The target is the bacterial large ribosomal subunit protein uL18, possibly just one domain of it: MKRAQRQARIRGKISGTGQRPRLSVFRSGKHIFAQLINDEKGETLISGSDYDLKKGTKVERAGEVGEKLAASALKKKIKKAVFDRGGFRYHGRIKALAEGARKGGLEF

The starting nanobody, numbered sequentially along its chain, is: QVQLQESGGGLVQAGGSLRLSCAKSGRKLVLMRMGWFRQAPGKEREFVAAIQLFDGSTNYADSVKGRFTILRDKGMNTAYLQMNSLEPEDTAVYYCAATSRFSDDNSDFDFWGQGTQVTVSS

Here is the predicted structure of the unmutated complex.
């Protein structure tokens, strides 16, 4: 495959920068995980999960993950993101995480 | 930049086994999926196997199902390919690939290793 053809396929993906990292989310049956990624450097700036959260429903914990992730981002002067729901529907725990991140001050 | 280094390739007789390893180094990036591809001389690179690092779910090409097993390290930095019942058709350069994306699309790998040769003699 030629590089130009490969780059054209890659161009359709959501991509993040240091100033506006990609908020990538993953949900298993039991847990939720998220990270803020600078795709230009191939670097995770911040990550968070509900592995250590014991109270509340899965949805409530997902919101808490989002809020904590946003708080950490603001401490690093990251105020904006691009949301990458990764093929999950914007619903349930995915929505709760995103809403928590917005409540915590992250704009996307 | 993320660097991937394969090891464990070599020469093996048909019916034998090899275990490939792929280690991530370089930048602090949490990988979400790792996989293996292979390329025989004169052929296009083809998908072999992949694993979602967060939950361990796996995906295999039909040609290797039941013979190959992809495994992960809990540290999310290393993947292995256990190759059993090797056939001469498995001869190829094997490439490790990885991404930070949650995807089951085999075209979504962003980082690639240099490759390790596997040769299966009859």
């Amino acid at each position: 495959m030629k590089r130009a053809q490969r780059q054209a396929r890659i161009r359709g993906k959501i991509s993040g920068t240091g100033q506006r990292p990609r908020l990538s989310v993953f949900r298993s049956g039991k847990h939720i995980f998220a990270q803020l990624i600078n795709d230009e450097k191939g670097e995770t700036l911040i990550s968070g999960s509900d592995y250590d959260l014991k109270k509340g429903t899965k949805v409530e914990r997902a919101g808490e993950v989002g809020e904590k992730l946003a708080a950490s981002a603001l401490k690093k002067k990251i105020k904006k993101a691009v949301f990458d729901r990764g093929g999950f529907r914007y619903h349930g725990r995915i929505k709760a995480l995103a809403e928590g991140a917005r409540k915590g001050g992250l704009e996307f | 930049q993320v660097q991937l280094q394969e090891s464990g390739g070599g020469l093996v007789q048909a019916g034998g086994s090899l275990r490939l390893s792929c280690a991530k180094s370089g930048r602090k990036l949490v990988l979400m999926r790792m996989g293996w591809f292979r390329q025989a001389p004169g052929k296009e690179r083809e998908f072999v196997a992949a694993i979602q690092l967060f939950d361990g779910s796996t995906n295999y090409a039909d040609s290797v199902k039941g013979r190959f097993t992809i495994l992960r390290d809990k540290g999310m930095n290393t993947a292995y390919l256990q190759m059993n019942s090797l056939e001469p058709e498995d001869t190829a350069v094997y490439y490790c690939a990885a991404t930070s994306r949650f995807s089951d699309d085999n075209s979504d790998f962003d980082f690639w290793g240099q490759g390790t040769q596997v040769t299966v003699s009859s």

Every structure and effect on binding here is a computed estimate, and nothing has been measured.

## Round 1: Asp110 to Arg

As a result of changing Asp110 to Arg in the nanobody's CDR3, predicted affinity decreases. The aspartate only grazes the target's Lys13, and the variant has no reliable placement. Putting a positive charge near that lysine may be the trouble. The starting design remains the reference.

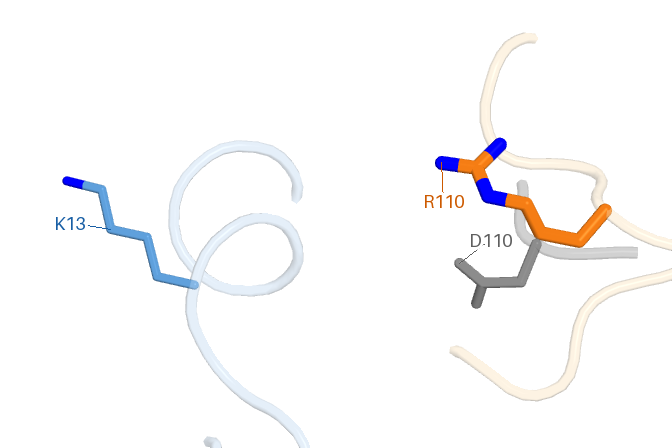
Asp110 to Arg near Lys13, with the old side chain in gray, the new one in orange and target residues in blue. Each close-up shows one of several predicted models, with close polar atoms joined by dashes; the text follows the consensus of the predictions, so the two can differ.

## Round 2: Val30 to Ile

Here's the takeaway for Val30 to Ile in CDR1: predicted binding improves greatly. Both residues rest against the target's Phe33 and Thr44 and hydrogen-bond through their backbone to Gln35 and Thr44. The contacts alone don't explain the gain, though the extra carbon may fill this strand surface better. Ile30 enters the reference.

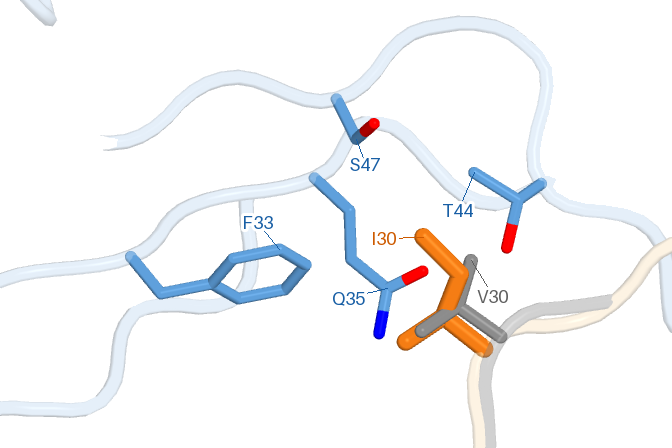
Val30 to Ile, with target Phe33, Gln35, Thr44 and Ser47.

## Round 3: Phe102 to His

Against the target, Phe102 to His in CDR3 makes for a better predicted binder. Histidine keeps the ring contacts with target Phe26 and Phe88 and adds a hydrogen bond to the backbone of Gly86. A ring with polar nitrogens seems to suit this aromatic patch bordered by loop backbone. His102 is carried forward.

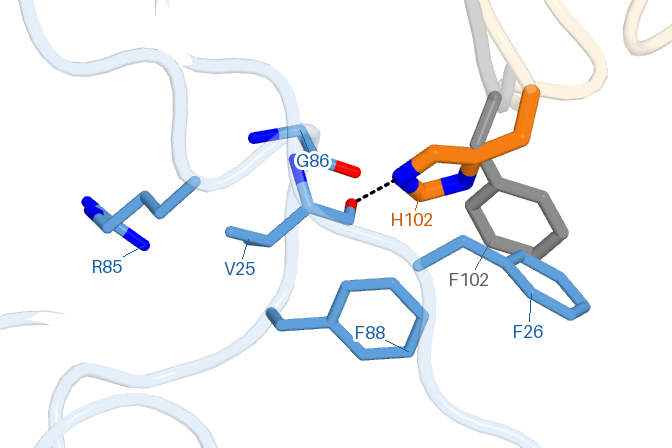
Phe102 to His, with target Phe26, Gly86 and Phe88.

## Round 4: Ser100 to Thr

The Ser100 to Thr variant probably binds about equally, by prediction. This CDR3 residue keeps its hydrogen bond to target Arg22, and the added methyl reaches Ile37 to no evident benefit. The reference retains serine.

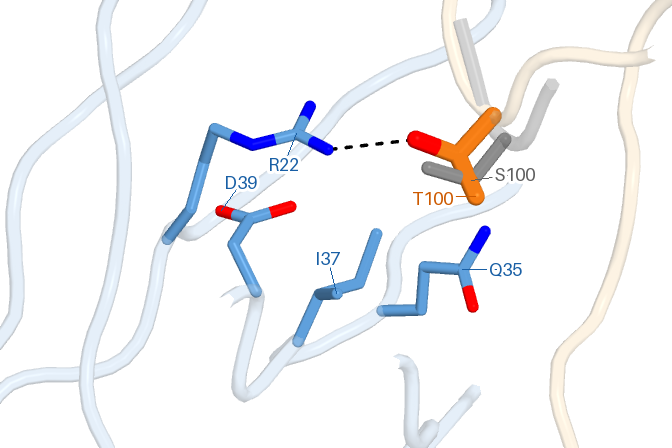
Ser100 to Thr, with target Arg22 and Ile37.

## Round 5: Leu29 to Glu

With Leu29 changed to Glu in CDR1, predicted affinity falls sharply. Leucine lies against the target's Gly42 and Glu43, whereas the variant cannot be positioned with confidence. Losing hydrophobic cover is a likely cause, perhaps compounded by repulsion from Glu43. Leu29 stays.

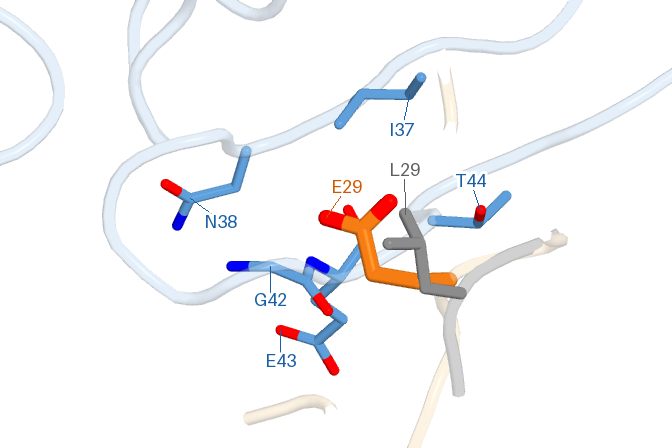
Leu29 to Glu, overlaid on the earlier design's pose, with target Gly42 and Glu43.

## Round 6: Leu29 to Thr

For Leu29 to Thr, the takeaway is that modelled binding deteriorates badly. Threonine still touches target Gly42 and even hydrogen-bonds to its backbone, but it no longer reaches Glu43. Since a neutral residue also costs so much, leucine's nonpolar bulk looks like the important feature, and the reference keeps it.

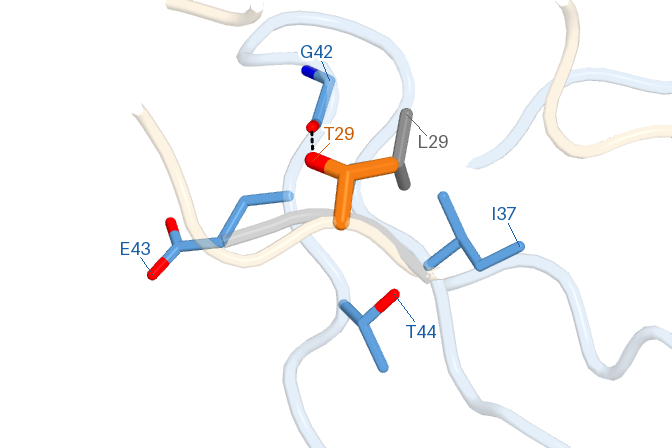
Leu29 to Thr, with target Gly42 and Glu43.

## Round 7: Arg101 to Leu

Against the target, Arg101 to Leu in CDR3 makes for a much worse predicted binder. Arginine lies along target Lys13 and Arg22 despite their like charge, hydrogen-bonds to the Ile14 backbone and forms a salt bridge with Asp84. Leucine's side chain can make neither polar interaction, which may be why no convincing complex emerges. Arg101 stays.

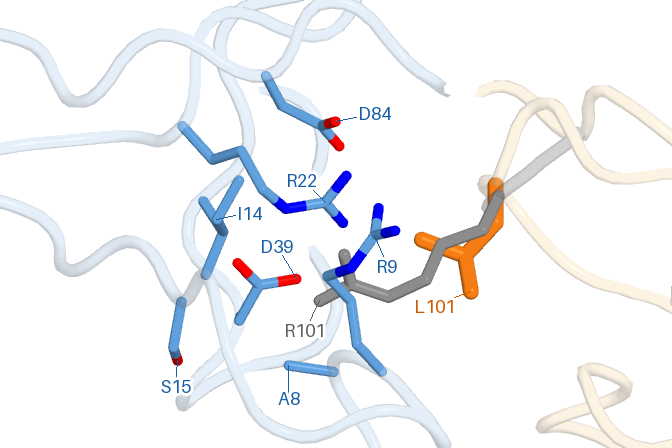
Arg101 to Leu, with target Ile14, Arg22, Asp39 and Asp84.

## Round 8: Arg101 to Trp

The Arg101 to Trp variant is expected to bind far worse. Tryptophan contacts target Arg11, Ile14 and Arg22 but gives up arginine's hydrogen bond and salt bridge, and the nanobody's Ser107 loses its backbone bond to target Lys13.

Elsewhere, the nanobody's Asp108 and Asp110 pair with target Arg11, and its Phe54 meets target Tyr51. These gains apparently cannot replace arginine's anchoring, and the edit is dropped.

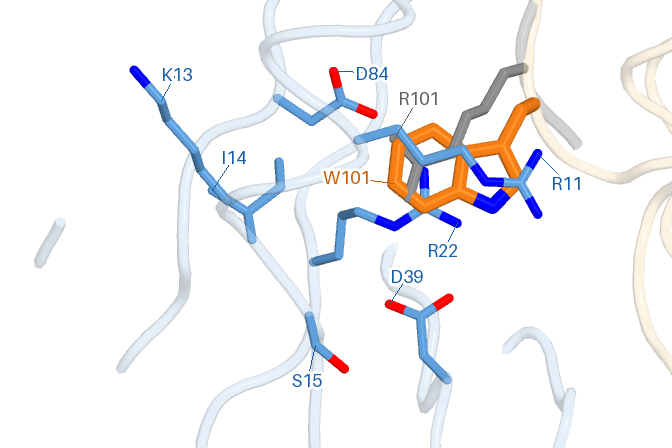
Arg101 to Trp, with target Arg11, Lys13, Ile14, Arg22 and Asp84.

## Round 9: His102 to Leu

As a result of changing His102 to Leu, computed affinity drops steeply. Leucine still touches target Phe26 and Phe88, but the Gly86 hydrogen bond is gone. Phenylalanine lacked that bond too, so the flat ring may matter as well. Histidine remains.

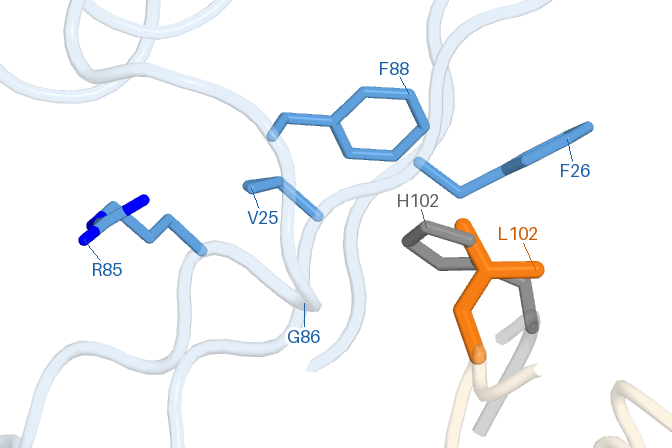
His102 to Leu, with target Phe26, Gly86 and Phe88.

## Round 10: Leu29 to Gly

The takeaway for Leu29 to Gly is a severe deterioration in predicted binding. Glycine has no side chain to cover target Gly42 and Glu43, and it may loosen CDR1. The variant finds no dependable binding position, again suggesting a need for hydrophobic bulk. The reference is unchanged.

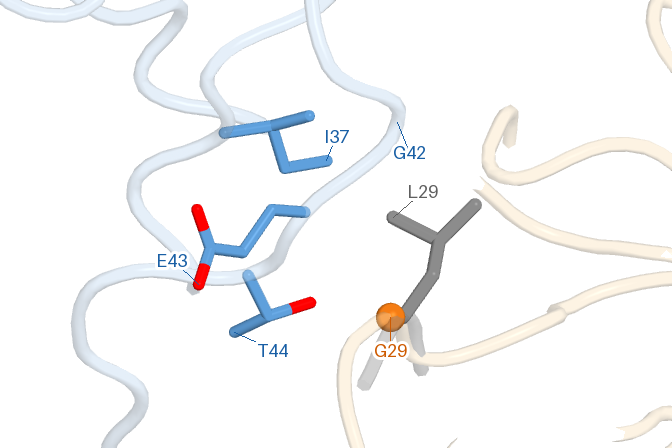
Leu29 to Gly, overlaid on the earlier design's pose, with target Gly42 and Glu43.

## Round 11: Arg101 to Gln

Arg101 to Gln makes for a far worse binder in the prediction. Glutamine merely brushes target Arg22, losing the bonds to Ile14 and Asp84. The nanobody's Ser100 and Ser107 also lose their hydrogen bonds to target Arg22 and Lys13, respectively. Polarity alone seems insufficient without arginine's reach and charge, so Arg101 is kept.

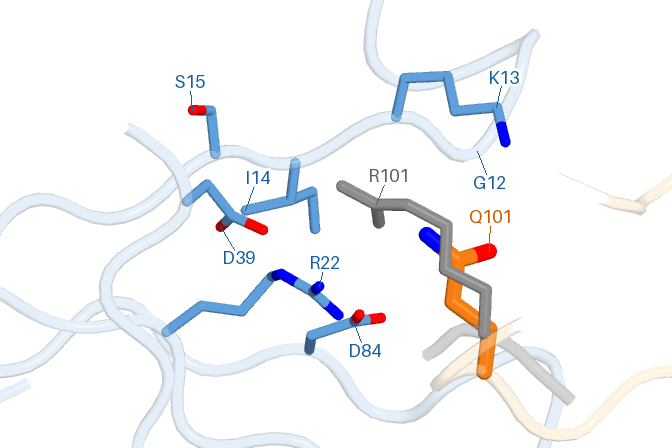
Arg101 to Gln, with target Lys13, Ile14, Arg22 and Asp84.

## Round 12: Lys28 to Tyr

The Lys28 to Tyr variant probably binds the target better, as modelled. This CDR1 position keeps its backbone-to-backbone hydrogen bond with target Thr44, and tyrosine now also leans against that residue. The ring plausibly reinforces the attachment to the strand. Tyr28 joins the reference.

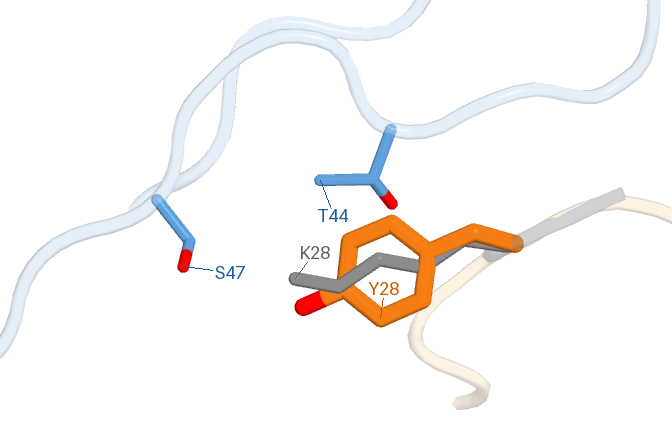
Lys28 to Tyr, with target Thr44 and Ser47.

## Round 13: Ile30 to Asn

On changing Ile30 to Asn, predicted affinity decreases. Asparagine keeps the backbone bonds and the contacts with target Phe33 and Gln35, and adds a hydrogen bond to Gln35, but it stops packing against Thr44. The nanobody's Arg27 also comes near the like-charged target Lys41. Nonpolar fit appears worth more than the extra bond, and Ile30 stays.

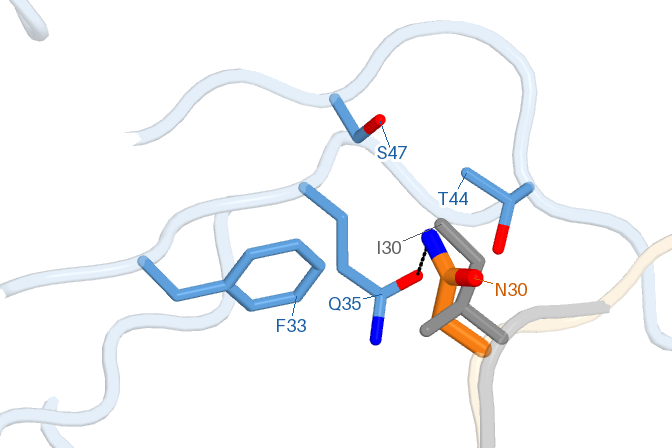
Ile30 to Asn, with target Phe33, Gln35 and Thr44.

## Round 14: Asp110 to Arg

Here's the takeaway for Asp110 to Arg on the current reference: predicted binding holds steady. The aspartate's salt bridge with target Lys13 gives way to a salt bridge and a backbone hydrogen bond with target Asp39. The nanobody's Arg101 loses its own bridge to Asp39 but moves clear of Lys13, while its Arg27 approaches target Lys41.

These trades may cancel. The same edit was unfavorable in round 1, so its effect seems to depend on the rest of the design. Asp110 is retained.

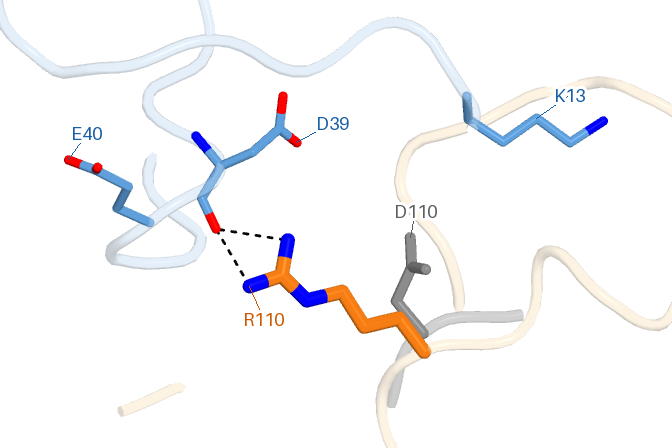
Asp110 to Arg, with target Lys13, Asp39 and Glu40.

## Round 15: Ile30 to Pro

Against the target, Ile30 to Pro makes for a much poorer predicted binder, with no trustworthy placement. Isoleucine's backbone bonds to target Gln35 and Thr44, and proline, being constrained and lacking an amide hydrogen, probably disrupts that arrangement. The reference keeps Ile30.

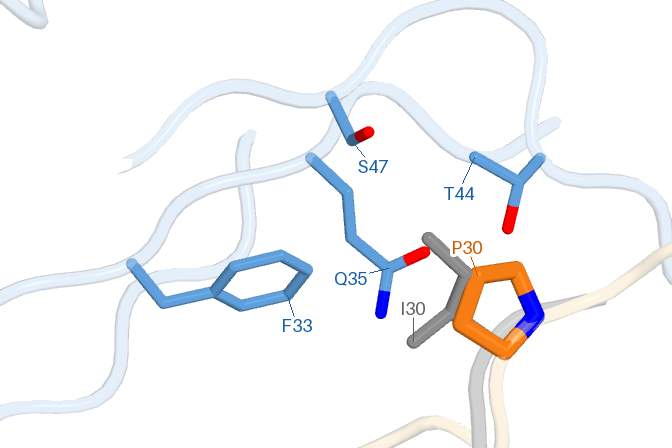
Ile30 to Pro, overlaid on the earlier design's pose, with target Phe33, Gln35 and Thr44.

## Round 16: Asp108 to Met

The Asp108 to Met variant is predicted to bind about as well as the reference. In CDR3, a salt bridge with target Lys13 becomes a packing contact with the same residue. Lysine offers both a charged tip and a hydrocarbon stem, so either partner may serve. The edit is not adopted.

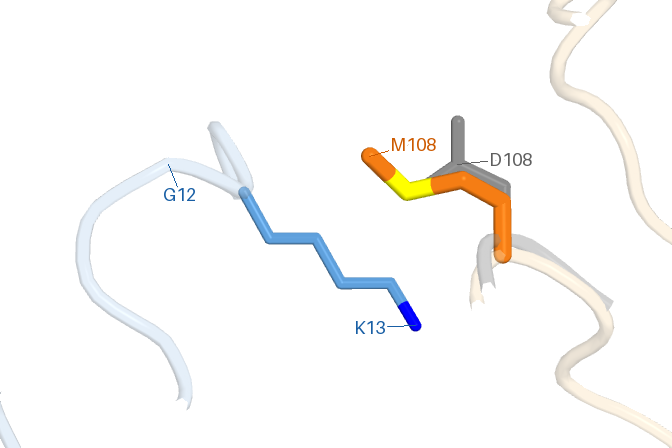
Asp108 to Met, with target Gly12 and Lys13.

## Round 17: Ser100 to Thr

With Ser100 changed to Thr on this reference, predicted affinity holds. Threonine again keeps the hydrogen bond to target Arg22 and touches Ile37, though the nanobody's Arg101 loses its salt bridge with target Asp39. Either small hydroxyl residue seems adequate, and serine stays.

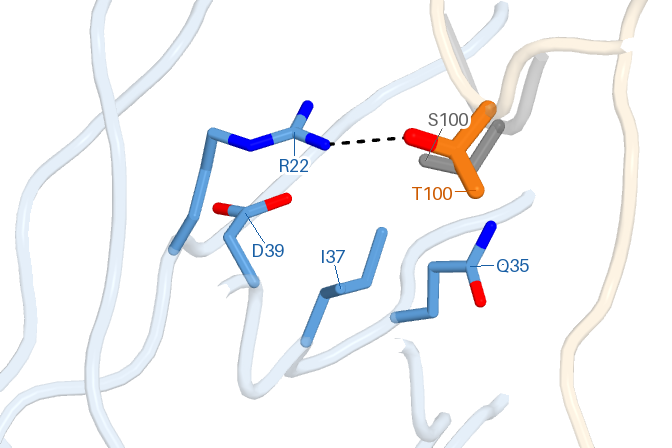
Ser100 to Thr, with target Arg22, Ile37 and Asp39.

## What the target wants

The best design combines Lys28 to Tyr, Val30 to Ile and Phe102 to His. It has a confidently modelled interface and is predicted to bind far better than the start.

Its sequence is: QVQLQESGGGLVQAGGSLRLSCAKSGRYLILMRMGWFRQAPGKEREFVAAIQLFDGSTNYADSVKGRFTILRDKGMNTAYLQMNSLEPEDTAVYYCAATSRHSDDNSDFDFWGQGTQVTVSS

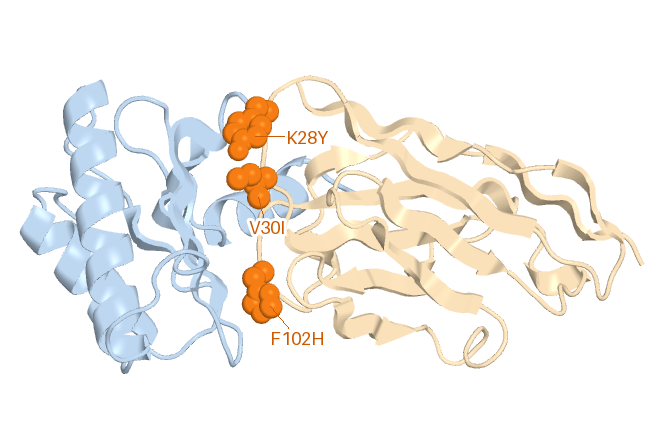
The final complex, with the target in pale blue, the nanobody in pale orange and the side chains that differ from the start as orange spheres.

In CDR1, the predictions favor close packing and backbone hydrogen bonds along the target's strands: a tyrosine ring at 28 against Thr44, leucine at 29 over Gly42 and Glu43, and isoleucine at 30 against Phe33, Gln35 and Thr44. The nanobody's Met32 and CDR2 Phe54 cover target Phe26 and Phe33, though neither was varied.

In CDR3, they favor arginine at 101, which in the final model reaches the target's Ile14 backbone, Asp39 and Asp84. Histidine is preferred at 102, against target Phe26 and Phe88, although its Gly86 bond is absent from the final model. Position 100 accepts serine or threonine facing target Arg22, while 108 and, in the later design, 110 tolerate the substitutions tried.

The predictions argue against small or acidic residues at 29, asparagine or proline at 30, uncharged replacements at 101 and leucine at 102. At 29 and 30, a new hydrogen bond does not appear to repay lost hydrophobic contact.